Substitutions in an antibody Fv modelled against a MoaD/ThiS family protein

The binder covers a patchwork of helices and loops on a MoaD/ThiS family protein from Halobacteriales. Its light chain lies over an acidic helical surface and a loop bearing lysine and arginine. Its heavy chain shares that loop and extends over a short helix and the tryptophan that follows it.

Target sequence: MRTEFVLRGTLADAVDAGAEAVSLERDVAGETVGAAVETLTDAYPALEPLVLDSKGRLRAHLALRRDGEDVRDGAWLATPLAAGERLELEPGTKGGC

Starting Fv: VH: QVQLQESGPGLVAPSQSLSITCTVSGFSSTIYIDNWVRQPPGKGLEWLGMIASKGDTYYNSALKSRLSISKDNSKSQVFLKMNSLHTDDTARYYCARIDKSEDIYWGQGTTLTVSS VL: DIVLTQSPASLSASVGETVTITCRASGNIFKDLAWYQQKQGKSPQLLVYYARYLEDGVPSRFSGSGSGTQYSLKINSLQPEDFGSYYCQHFYSLPWTFGGGTKLEIK

A model of the two together, with the target as the first chain:
């Protein structure tokens, strides 16, 4: 299914040097946000360390939103995708210590 | 440290209902998913369902009609309810929390025996 | 629903041997797979996340691999503490499901 990825901040810079935002379209073979993440990081290996930590989890400060809602408020990577949906990935600010 | 503790009735008759409570301590984030998993004696693990931090629930497809998961944030408790118990529901029941970093914390489990 | 088929169901091995446990999914799960170890009488403990990433504190003799529908957990140079049960679990889509388990016993 066709999925739009909106990358912001350092994620955008990793795909297009100097960019603050990048919009990418990819065909995702699966039906969930998790399949979309795999599709994205397979296509752009430089994104993998920015999206996943060394234990394979979504980085804690990364916001991943479907239709403006963070997937962590719902079913996380198992969140269903529909064709033509838009996923926004935004690096968070560092939290306080 | 994060700790989860299940408590339940231990022994219940067939056709009755089950209520198990998971009490969570040492956890400060409002972003998490709470899961229920069971394990029949000598058998494998079976996922029962989950409740997201916003309260949305998702269930095992085969058991959905008999399950209800809820929570009470003021008591840091998550509840599993199951109706119409059968002897095949005899198992150890676990709660497990996945935090914002996707780390998973398990309770020790509590045993339910369904017997007449 | 995605069904996970683990193989073998049980395995006897000696300390120092290398073993491989497999998990086959009924459909593509896009590496959304975890491996758990469960020692008798204990809660499950996560070993591997996203098919190949080791959890902190897990010895490097453990390794996960695979993609699509085929996944493996390999244990090199078995140690006495490695005996127990092993489960794969997918988190690709709801409902989540576990494999049937593999019991690893000392020979």
């Amino acid at each position: 299914m066709r999925t739009e990825f909106v990358l912001r901040g350092t994620l955008a810079d990793a795909v297009d040097a100097g960019a603050e935002a990048v919009s990418l379209e990819r065909d995702v073979a699966g039906e969930t946000v998790g399949a979309a993440v795999e599709t994205l990081t397979d296509a752009y290996p430089a994104l993998e360390p920015l999206v996943l930590d060394s234990k394979g989890r979504l980085r804690a400060h990364l916001a991943l939103r479907r239709d403006g809602e963070d997937v962590r408020d719902g079913a996380w990577l198992a969140t269903p995708l529909a064709a033509g949906e838009r996923l926004e990935l935004e690096p968070g600010t560092k939290g306080g210590c | 440290q994060v700790q989860l503790q299940e408590s339940g009735p231990g022994l219940v008759a067939p056709s009755q209902s089950l209520s198990i409570t998971c009490t969570v301590s040492g956890f400060s984030s409002t972003i998490y998913i709470d899961n229920w998993v069971r394990q029949p004696p000598g058998k494998g693990l079976e996922w029962l369902g989950m409740i997201a931090s916003k309260g949305d629930t998702y269930y095992n497809s085969a058991l959905k009609s008999r399950l209800s998961i809820s929570k009470d944030n003021s008591k840091s408790q998550v509840f599993l309810k199951m109706n119409s118990l059968h002897t095949d529901d005899t198992a150890r029941y676990y709660c497990a929390r996945i935090d914002k970093s996707e780390d998973i914390y398990w309770g020790q489990g509590t045993t339910l025996t369904v017997s007449s | 629903d995605i069904v996970l088929t683990q193989s073998p169901a049980s395995l006897s091995a000696s300390v120092g041997e290398t073993v491989t446990i497999t998990c086959r999914a009924s459909g593509n799960i896009f590496k959304d797979l975890a491996w758990y170890q469960q020692k008798q009488g204990k809660s499950p403990q996560l070993l591997v996340y996203y098919a190949r990433y080791l959890e902190d504190g897990v010895p490097s003799r453990f390794s996960g691999s695979g993609s699509g529908t085929q996944y493996s957990l390999k244990i090199n140079s078995l140690q006495p503490e490695d005996f127990g049960s092993y489960y794969c679990q997918h988190f690709y889509s709801l409902p989540w499901t576990f494999g049937g388990g593999t019991k690893l016993e000392i020979k």

Every statement about binding here rests on computed structures and outcomes, with nothing measured. Binder residues carry H: for the heavy chain or L: for the light chain, target residues have no prefix, and numbering is sequential along each chain. Each trial modifies the running best, initially the starting Fv, and is compared with it.

Trial 1. L:D32N, in CDR-L1, is favored by the calculation. The aspartate only grazes G34, A35 and L77, whereas the asparagine settles against G34. The two side chains are similar in size, so the gain may come from removing a negative charge beside the helix that carries E38. The substitution joins the running best.

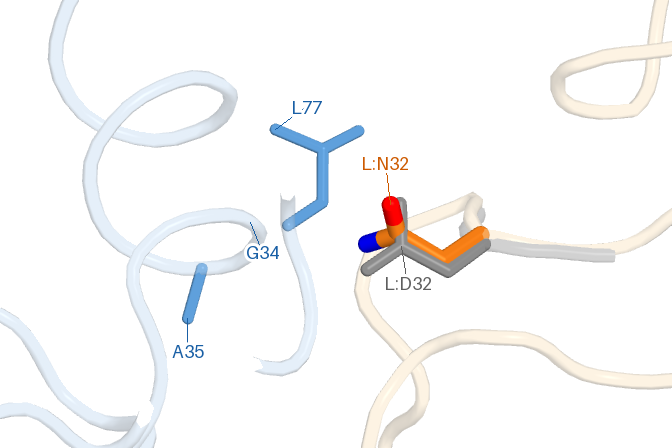
L:D32N beside G34, A35 and L77, with the old side chain gray, the new one orange and target residues blue. Here and below, any dashes link polar atoms that lie close in one sampled model; only those that persist from model to model count as bonds in the text.

Trial 2. With H:K54R in CDR-H2 and L:F30L in CDR-L1, predicted affinity is much lower. The arginine keeps the lysine's salt bridge to E69 and adds another to D73. The leucine retains A35 and E38 but misses A29 and G30, which the phenylalanine covers, and neighboring L:K31 loses its bridge to E38. Reduced coverage is a plausible cause, although neither substitution is tested alone. Both are discarded.

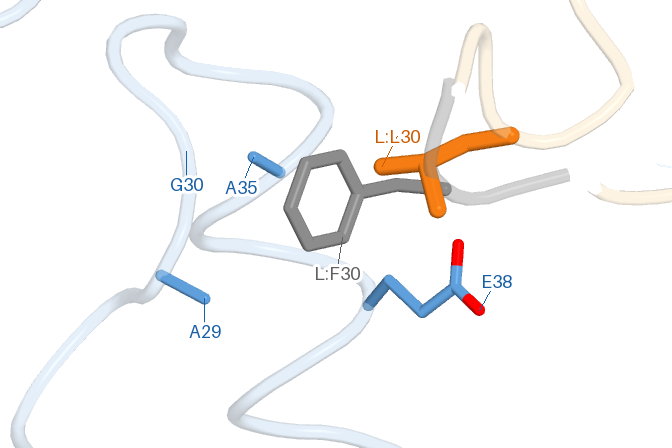
L:F30L with target residues A29, G30, A35 and E38.

Trial 3. L:Y53S, in CDR-L2, makes the modelled interaction far weaker. The tyrosine hydrogen-bonds to E48 while lying along S54, K55 and G56. Serine reaches only K55, bonding to its backbone, and the H:D103–K55 and L:K31–D42 salt bridges also disappear. A long aromatic side chain with a polar tip seems necessary to span helix and loop, so tyrosine stays.

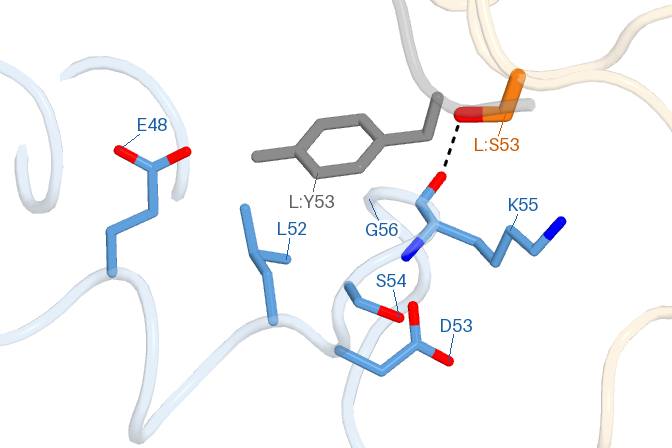
L:Y53S with E48 and the target loop from L52 to G56.

Trial 4. The calculation disfavors H:K54G. Lysine pairs with E69 and rests against D73, while glycine offers just a backbone-to-backbone hydrogen bond with D73. Farther away, L:F91 loses contact with L77. The lysine's reach and charge probably suit this acidic patch, and it is retained.

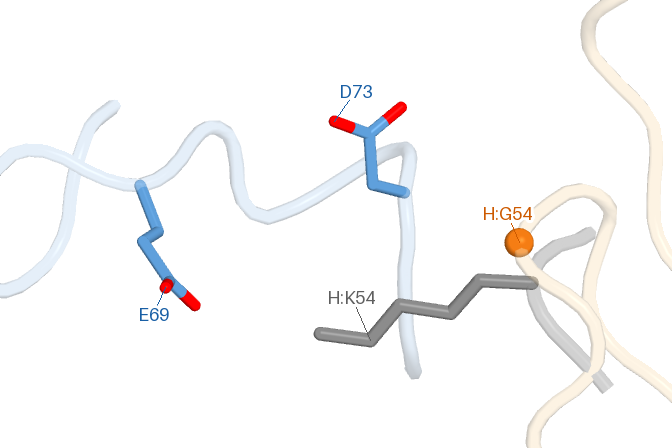
H:K54G near target residues E69 and D73.

Trial 5. Predicted affinity is higher with H:E102G, in CDR-H3. The glutamate lies against R57 and W76, but its hydrogen bond to R57 comes from the backbone, and glycine preserves that bond. The contacts alone do not explain the gain. Glycine may ease the loop's conformation or spare the cost of partly burying a carboxylate. It is carried forward.

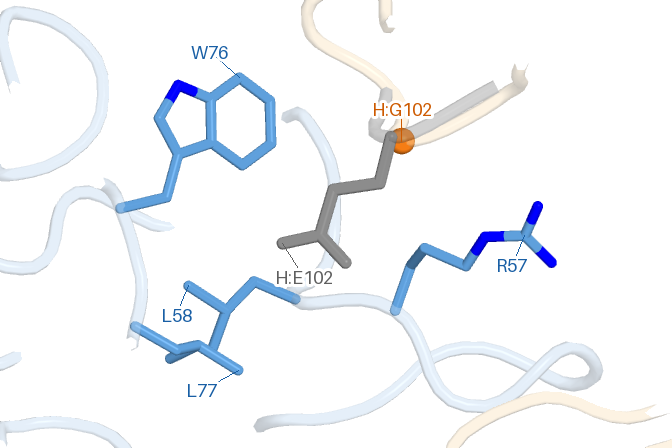
H:E102G with R57, L58, W76 and L77 of the target.

Trial 6. L:N32Y leaves the modelled interaction about as strong as before. Like asparagine, tyrosine touches G34, and it adds a hydrogen bond to that residue's backbone and contact with L77. Nearby, L:K31 fits less closely against E38 and L:Y50 leaves G56, perhaps offsetting these additions. The position appears to accept uncharged side chains of quite different sizes. Asparagine remains.

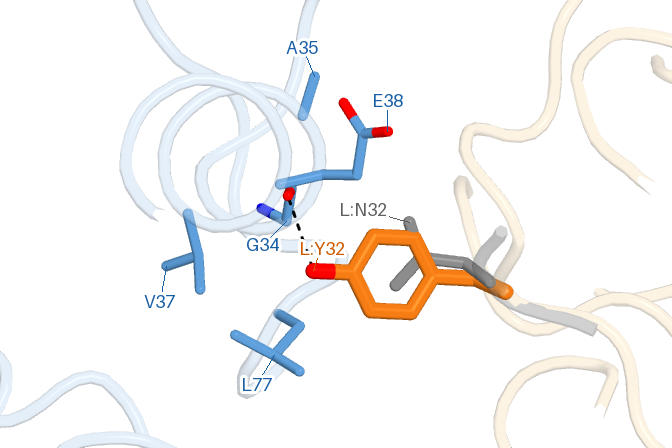
L:N32Y with G34, A35, V37, E38 and L77.

Trial 7. The calculation is essentially indifferent to H:A52S, in CDR-H2. Alanine sits against G74, whereas serine only brushes D73 and G74. The added hydroxyl finds no steady hydrogen-bond partner on the target, and the running best is unchanged.

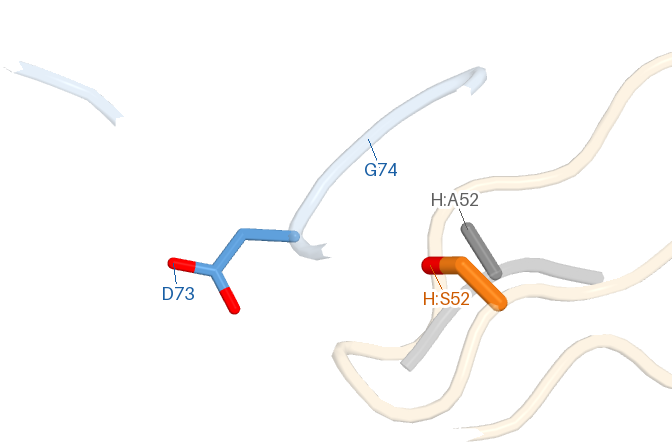
H:A52S next to D73 and G74.

Trial 8. H:A52T gives about the same predicted affinity. Threonine maintains the alanine's contact with G74 and adds nothing new. Taken with the serine result, this suggests that the site has room for several small side chains without preferring any. Alanine is kept.

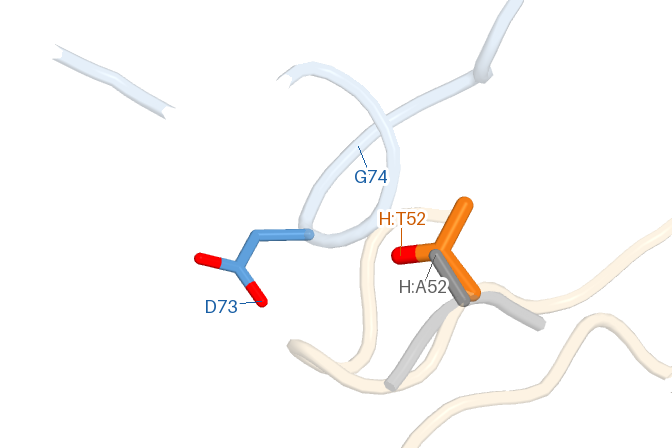
H:A52T next to D73 and G74.

Trial 9. H:S101D in CDR-H3, together with L:F91W in CDR-L3, is strongly disfavored by the calculation. Serine and aspartate both make only glancing contacts near R57 and A60, so the new charge gains no salt bridge. Tryptophan gives up the phenylalanine's contact with L77 and merely skims A78, and H:K100 loses its backbone hydrogen bond to R72. An unpaired charge or an ill-fitting ring could be responsible, and the pair is dropped.

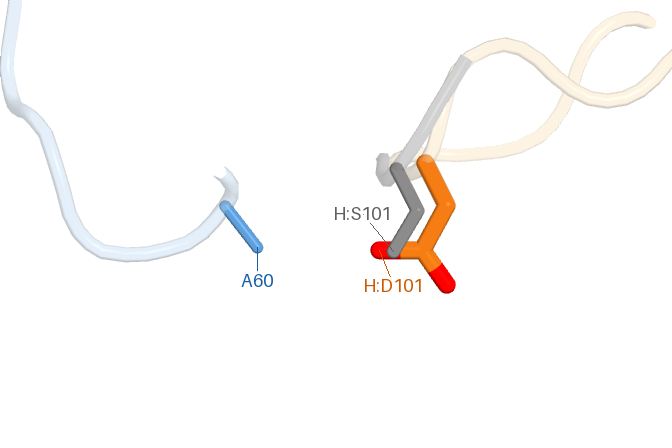
H:S101D near target residue A60.

Trial 10. Predicted affinity hardly moves with H:D103N, in CDR-H3. Aspartate forms salt bridges with K55 and R57, which asparagine exchanges for a hydrogen bond to K55. A neutral polar group may suffice because L:D56 and L:E55 also supply charge to these basic residues. The running best keeps aspartate.

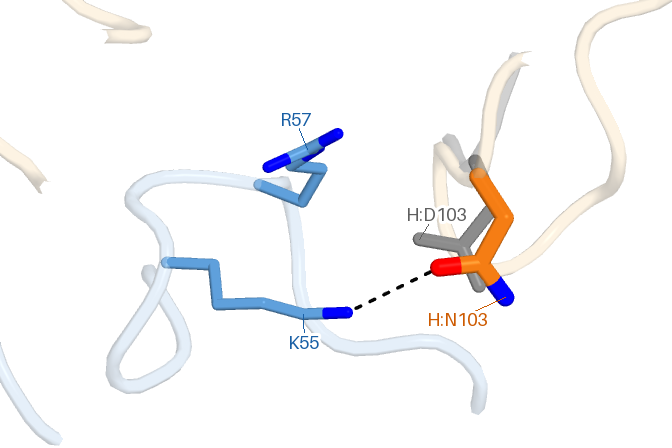
H:D103N facing K55 and R57.

Trial 11. The modelled interaction gets weaker with L:E55A, in CDR-L2. Glutamate forms a salt bridge with R57, while alanine has no lasting contact with the target. The H:D103–K55 and L:K31–E38 bridges vanish too, though H:K54 gains one with D73. Comparison with trial 10 suggests that L:E55 is the more important partner for R57, although alanine removes more of a side chain than asparagine does. Glutamate stays.

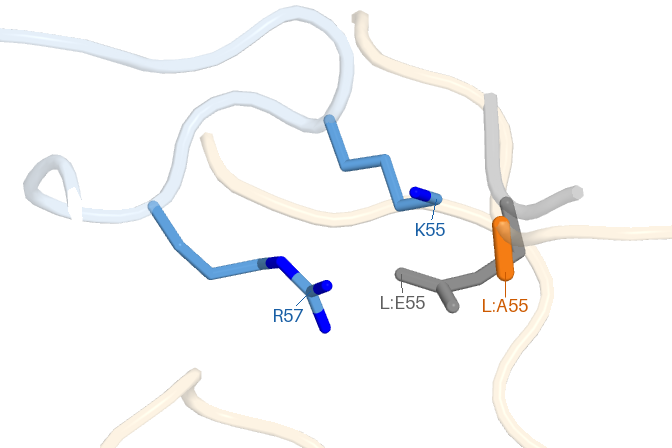
L:E55A with target residues K55 and R57.

Trial 12. H:I33L in CDR-H1 and L:L94I in CDR-L3 together give higher predicted affinity. Each keeps its partner, W76 and A78 respectively. Around them, H:I98 now meets W76, and H:Y58 contacts G74 and hydrogen-bonds to the A75 backbone, while H:K54 loses its bridge to E69. Moving the branch points of these nonpolar side chains may allow a closer fit, but their separate contributions are unknown. Both enter the running best.

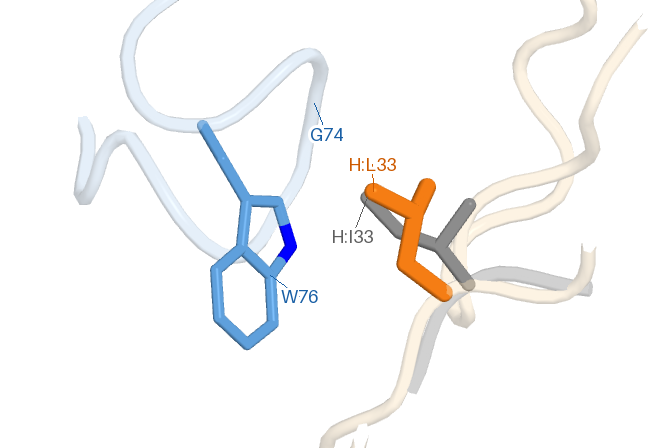
H:I33L with G74 and W76.

Trial 13. L:Y49H, a framework substitution just before CDR-L2, is neither favored nor disfavored by the calculation. Tyrosine lies against G56 and R57. Histidine maintains the R57 contact and hydrogen-bonds to the G56 backbone, which may compensate for its smaller ring. It is not adopted.

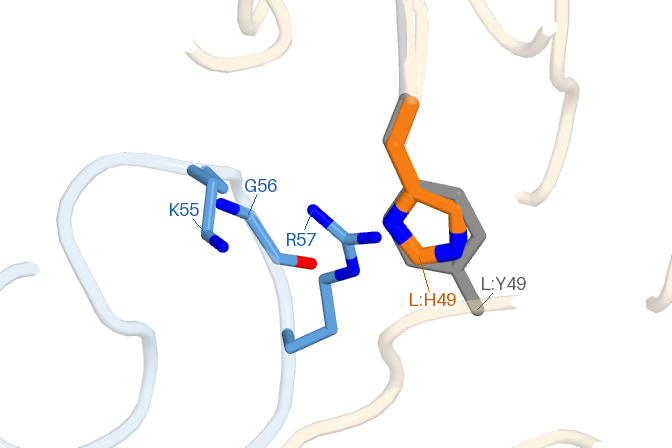
L:Y49H beside K55, G56 and R57.

Trial 14. With L:Y49F, the modelled interaction holds roughly steady. Phenylalanine covers G56 and R57 just as tyrosine does. All the rings tried here perform alike, suggesting that a flat surface against the loop matters more than the hydroxyl. Tyrosine remains in place.

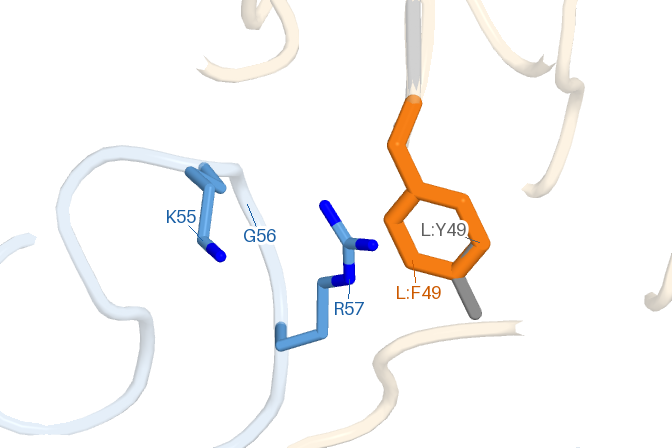
L:Y49F beside K55, G56 and R57.

Trial 15. L:F91Y produces no clear change in predicted affinity. Tyrosine preserves the phenylalanine's contact with L77, unlike the tryptophan of trial 9. Elsewhere, H:K100 moves against R72 and L:Y53 loses L52. The shared six-membered ring seems to provide the fit, and phenylalanine is retained.

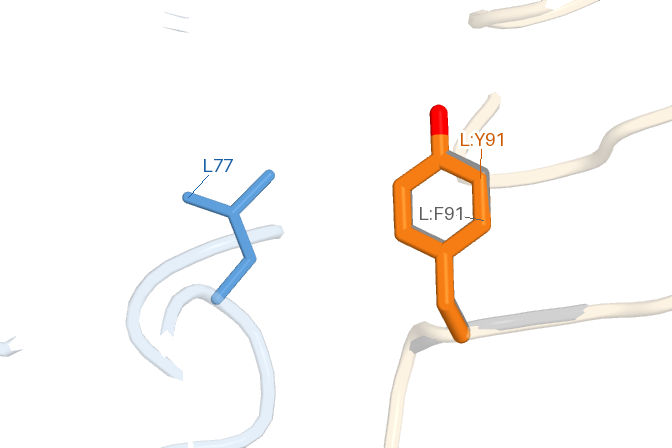
L:F91Y against target residue L77.

Trial 16. Combining L:F91H and L:S93L, both in CDR-L3, makes the modelled interaction much weaker. Histidine loses the contact with L77 and only grazes A78, while L:N32 comes away from G34. At L:93, leucine is as marginal to T32 and A78 as serine is. The echo of trial 9 points to the lost L77 contact, but the leucine cannot be ruled out. Neither is kept.

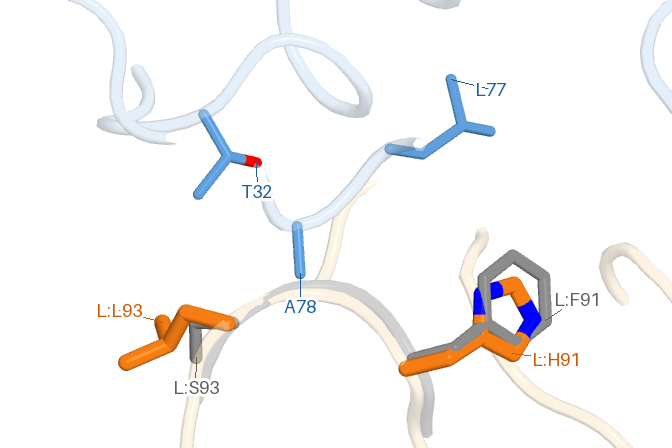
L:F91H and L:S93L with T32, L77 and A78.

Trial 17. H:S101Y leaves predicted affinity about level. Serine makes only faint contact with D53, R57 and A60, whereas tyrosine rests on A60. H:K100 loses its backbone hydrogen bond to R72, possibly cancelling that gain. Bulk evidently can be accommodated here, though this says little about the charge introduced in trial 9. Serine stays.

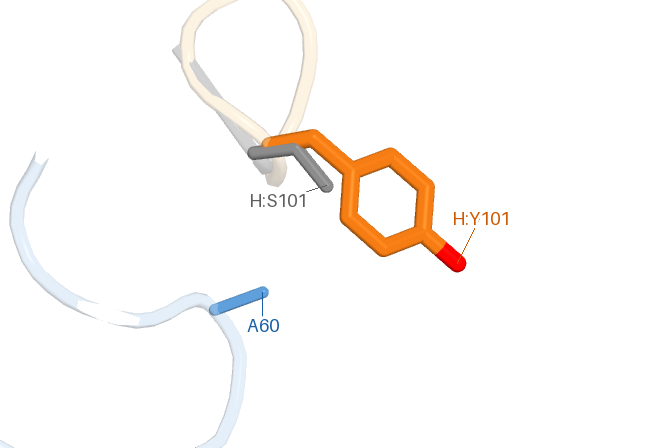
H:S101Y near target residue A60.

Trial 18. The calculation heavily disfavors H:L33W combined with L:S93N. Tryptophan keeps the leucine's contact with W76, reaches R72 and hydrogen-bonds to the G74 backbone. However, the H:A52–G74 and H:I98–W76 contacts are lost, as is the backbone bond from H:K100 to R72. Asparagine, like serine, scarcely meets T32 and A78. The large ring may crowd out its neighbors, but L:S93 also changes in trial 16 and could have a role that its contacts do not reveal. The running best stands.

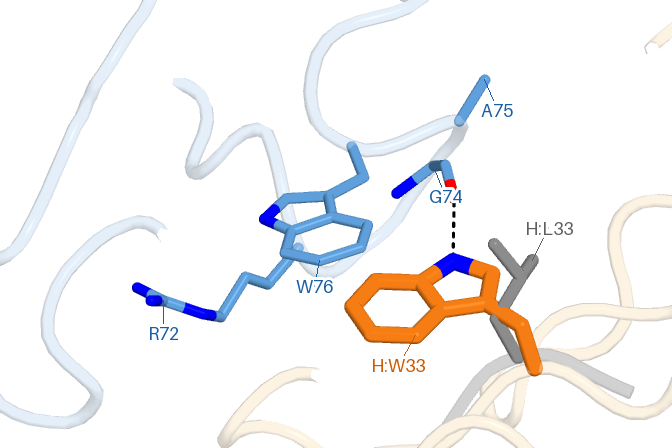
H:L33W with R72, G74, A75 and W76.

The best design overall is the one from trial 12, carrying L:D32N, H:E102G, H:I33L and L:L94I. Its predicted affinity is far higher than that of the starting Fv, and its interface is modelled with confidence.

Final Fv: VH: QVQLQESGPGLVAPSQSLSITCTVSGFSSTIYLDNWVRQPPGKGLEWLGMIASKGDTYYNSALKSRLSISKDNSKSQVFLKMNSLHTDDTARYYCARIDKSGDIYWGQGTTLTVSS VL: DIVLTQSPASLSASVGETVTITCRASGNIFKNLAWYQQKQGKSPQLLVYYARYLEDGVPSRFSGSGSGTQYSLKINSLQPEDFGSYYCQHFYSIPWTFGGGTKLEIK

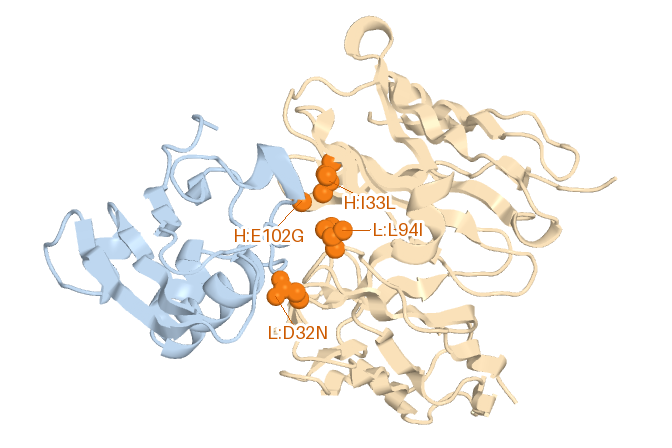
The final complex, with the target pale blue, the binder pale orange and the side chains that differ from the start shown as orange spheres.

On the target's L52–R57 loop, the predictions favor aromatic coverage with complementary charge. The clearest preferences are tyrosine at L:53, spanning the loop and E48, and glutamate at L:55, pairing with R57. L:49 accepts several rings and H:103 either aspartate or asparagine, while glycine is preferred to glutamate at H:102, where the backbone makes the bond.

Along the acidic helix, the predictions favor an uncharged residue at L:32. The best design also keeps L:K31 paired with E38 and D42, L:F30 spread from A29 to E38, and L:Y92 bonded to E31 and T32, although none of these is tested alone.

From R72 to A78, the favored surface is largely nonpolar: leucine at H:33 against W76 combined with isoleucine at L:94 against A78, phenylalanine or tyrosine at L:91 against L77, and a small residue at H:52 beside G74. At the acidic edge by D73, lysine is preferred to glycine at H:54.

The predictions argue against trimming L:Y53, L:E55 or H:K54 to a small side chain, and against aspartate at L:32. With less certainty, since the evidence comes from paired substitutions, they discourage leucine at L:30, tryptophan at H:33, tryptophan or histidine at L:91, and replacement of L:S93. Extra contacts at one position are no guarantee of higher predicted affinity, especially when neighboring residues lose theirs.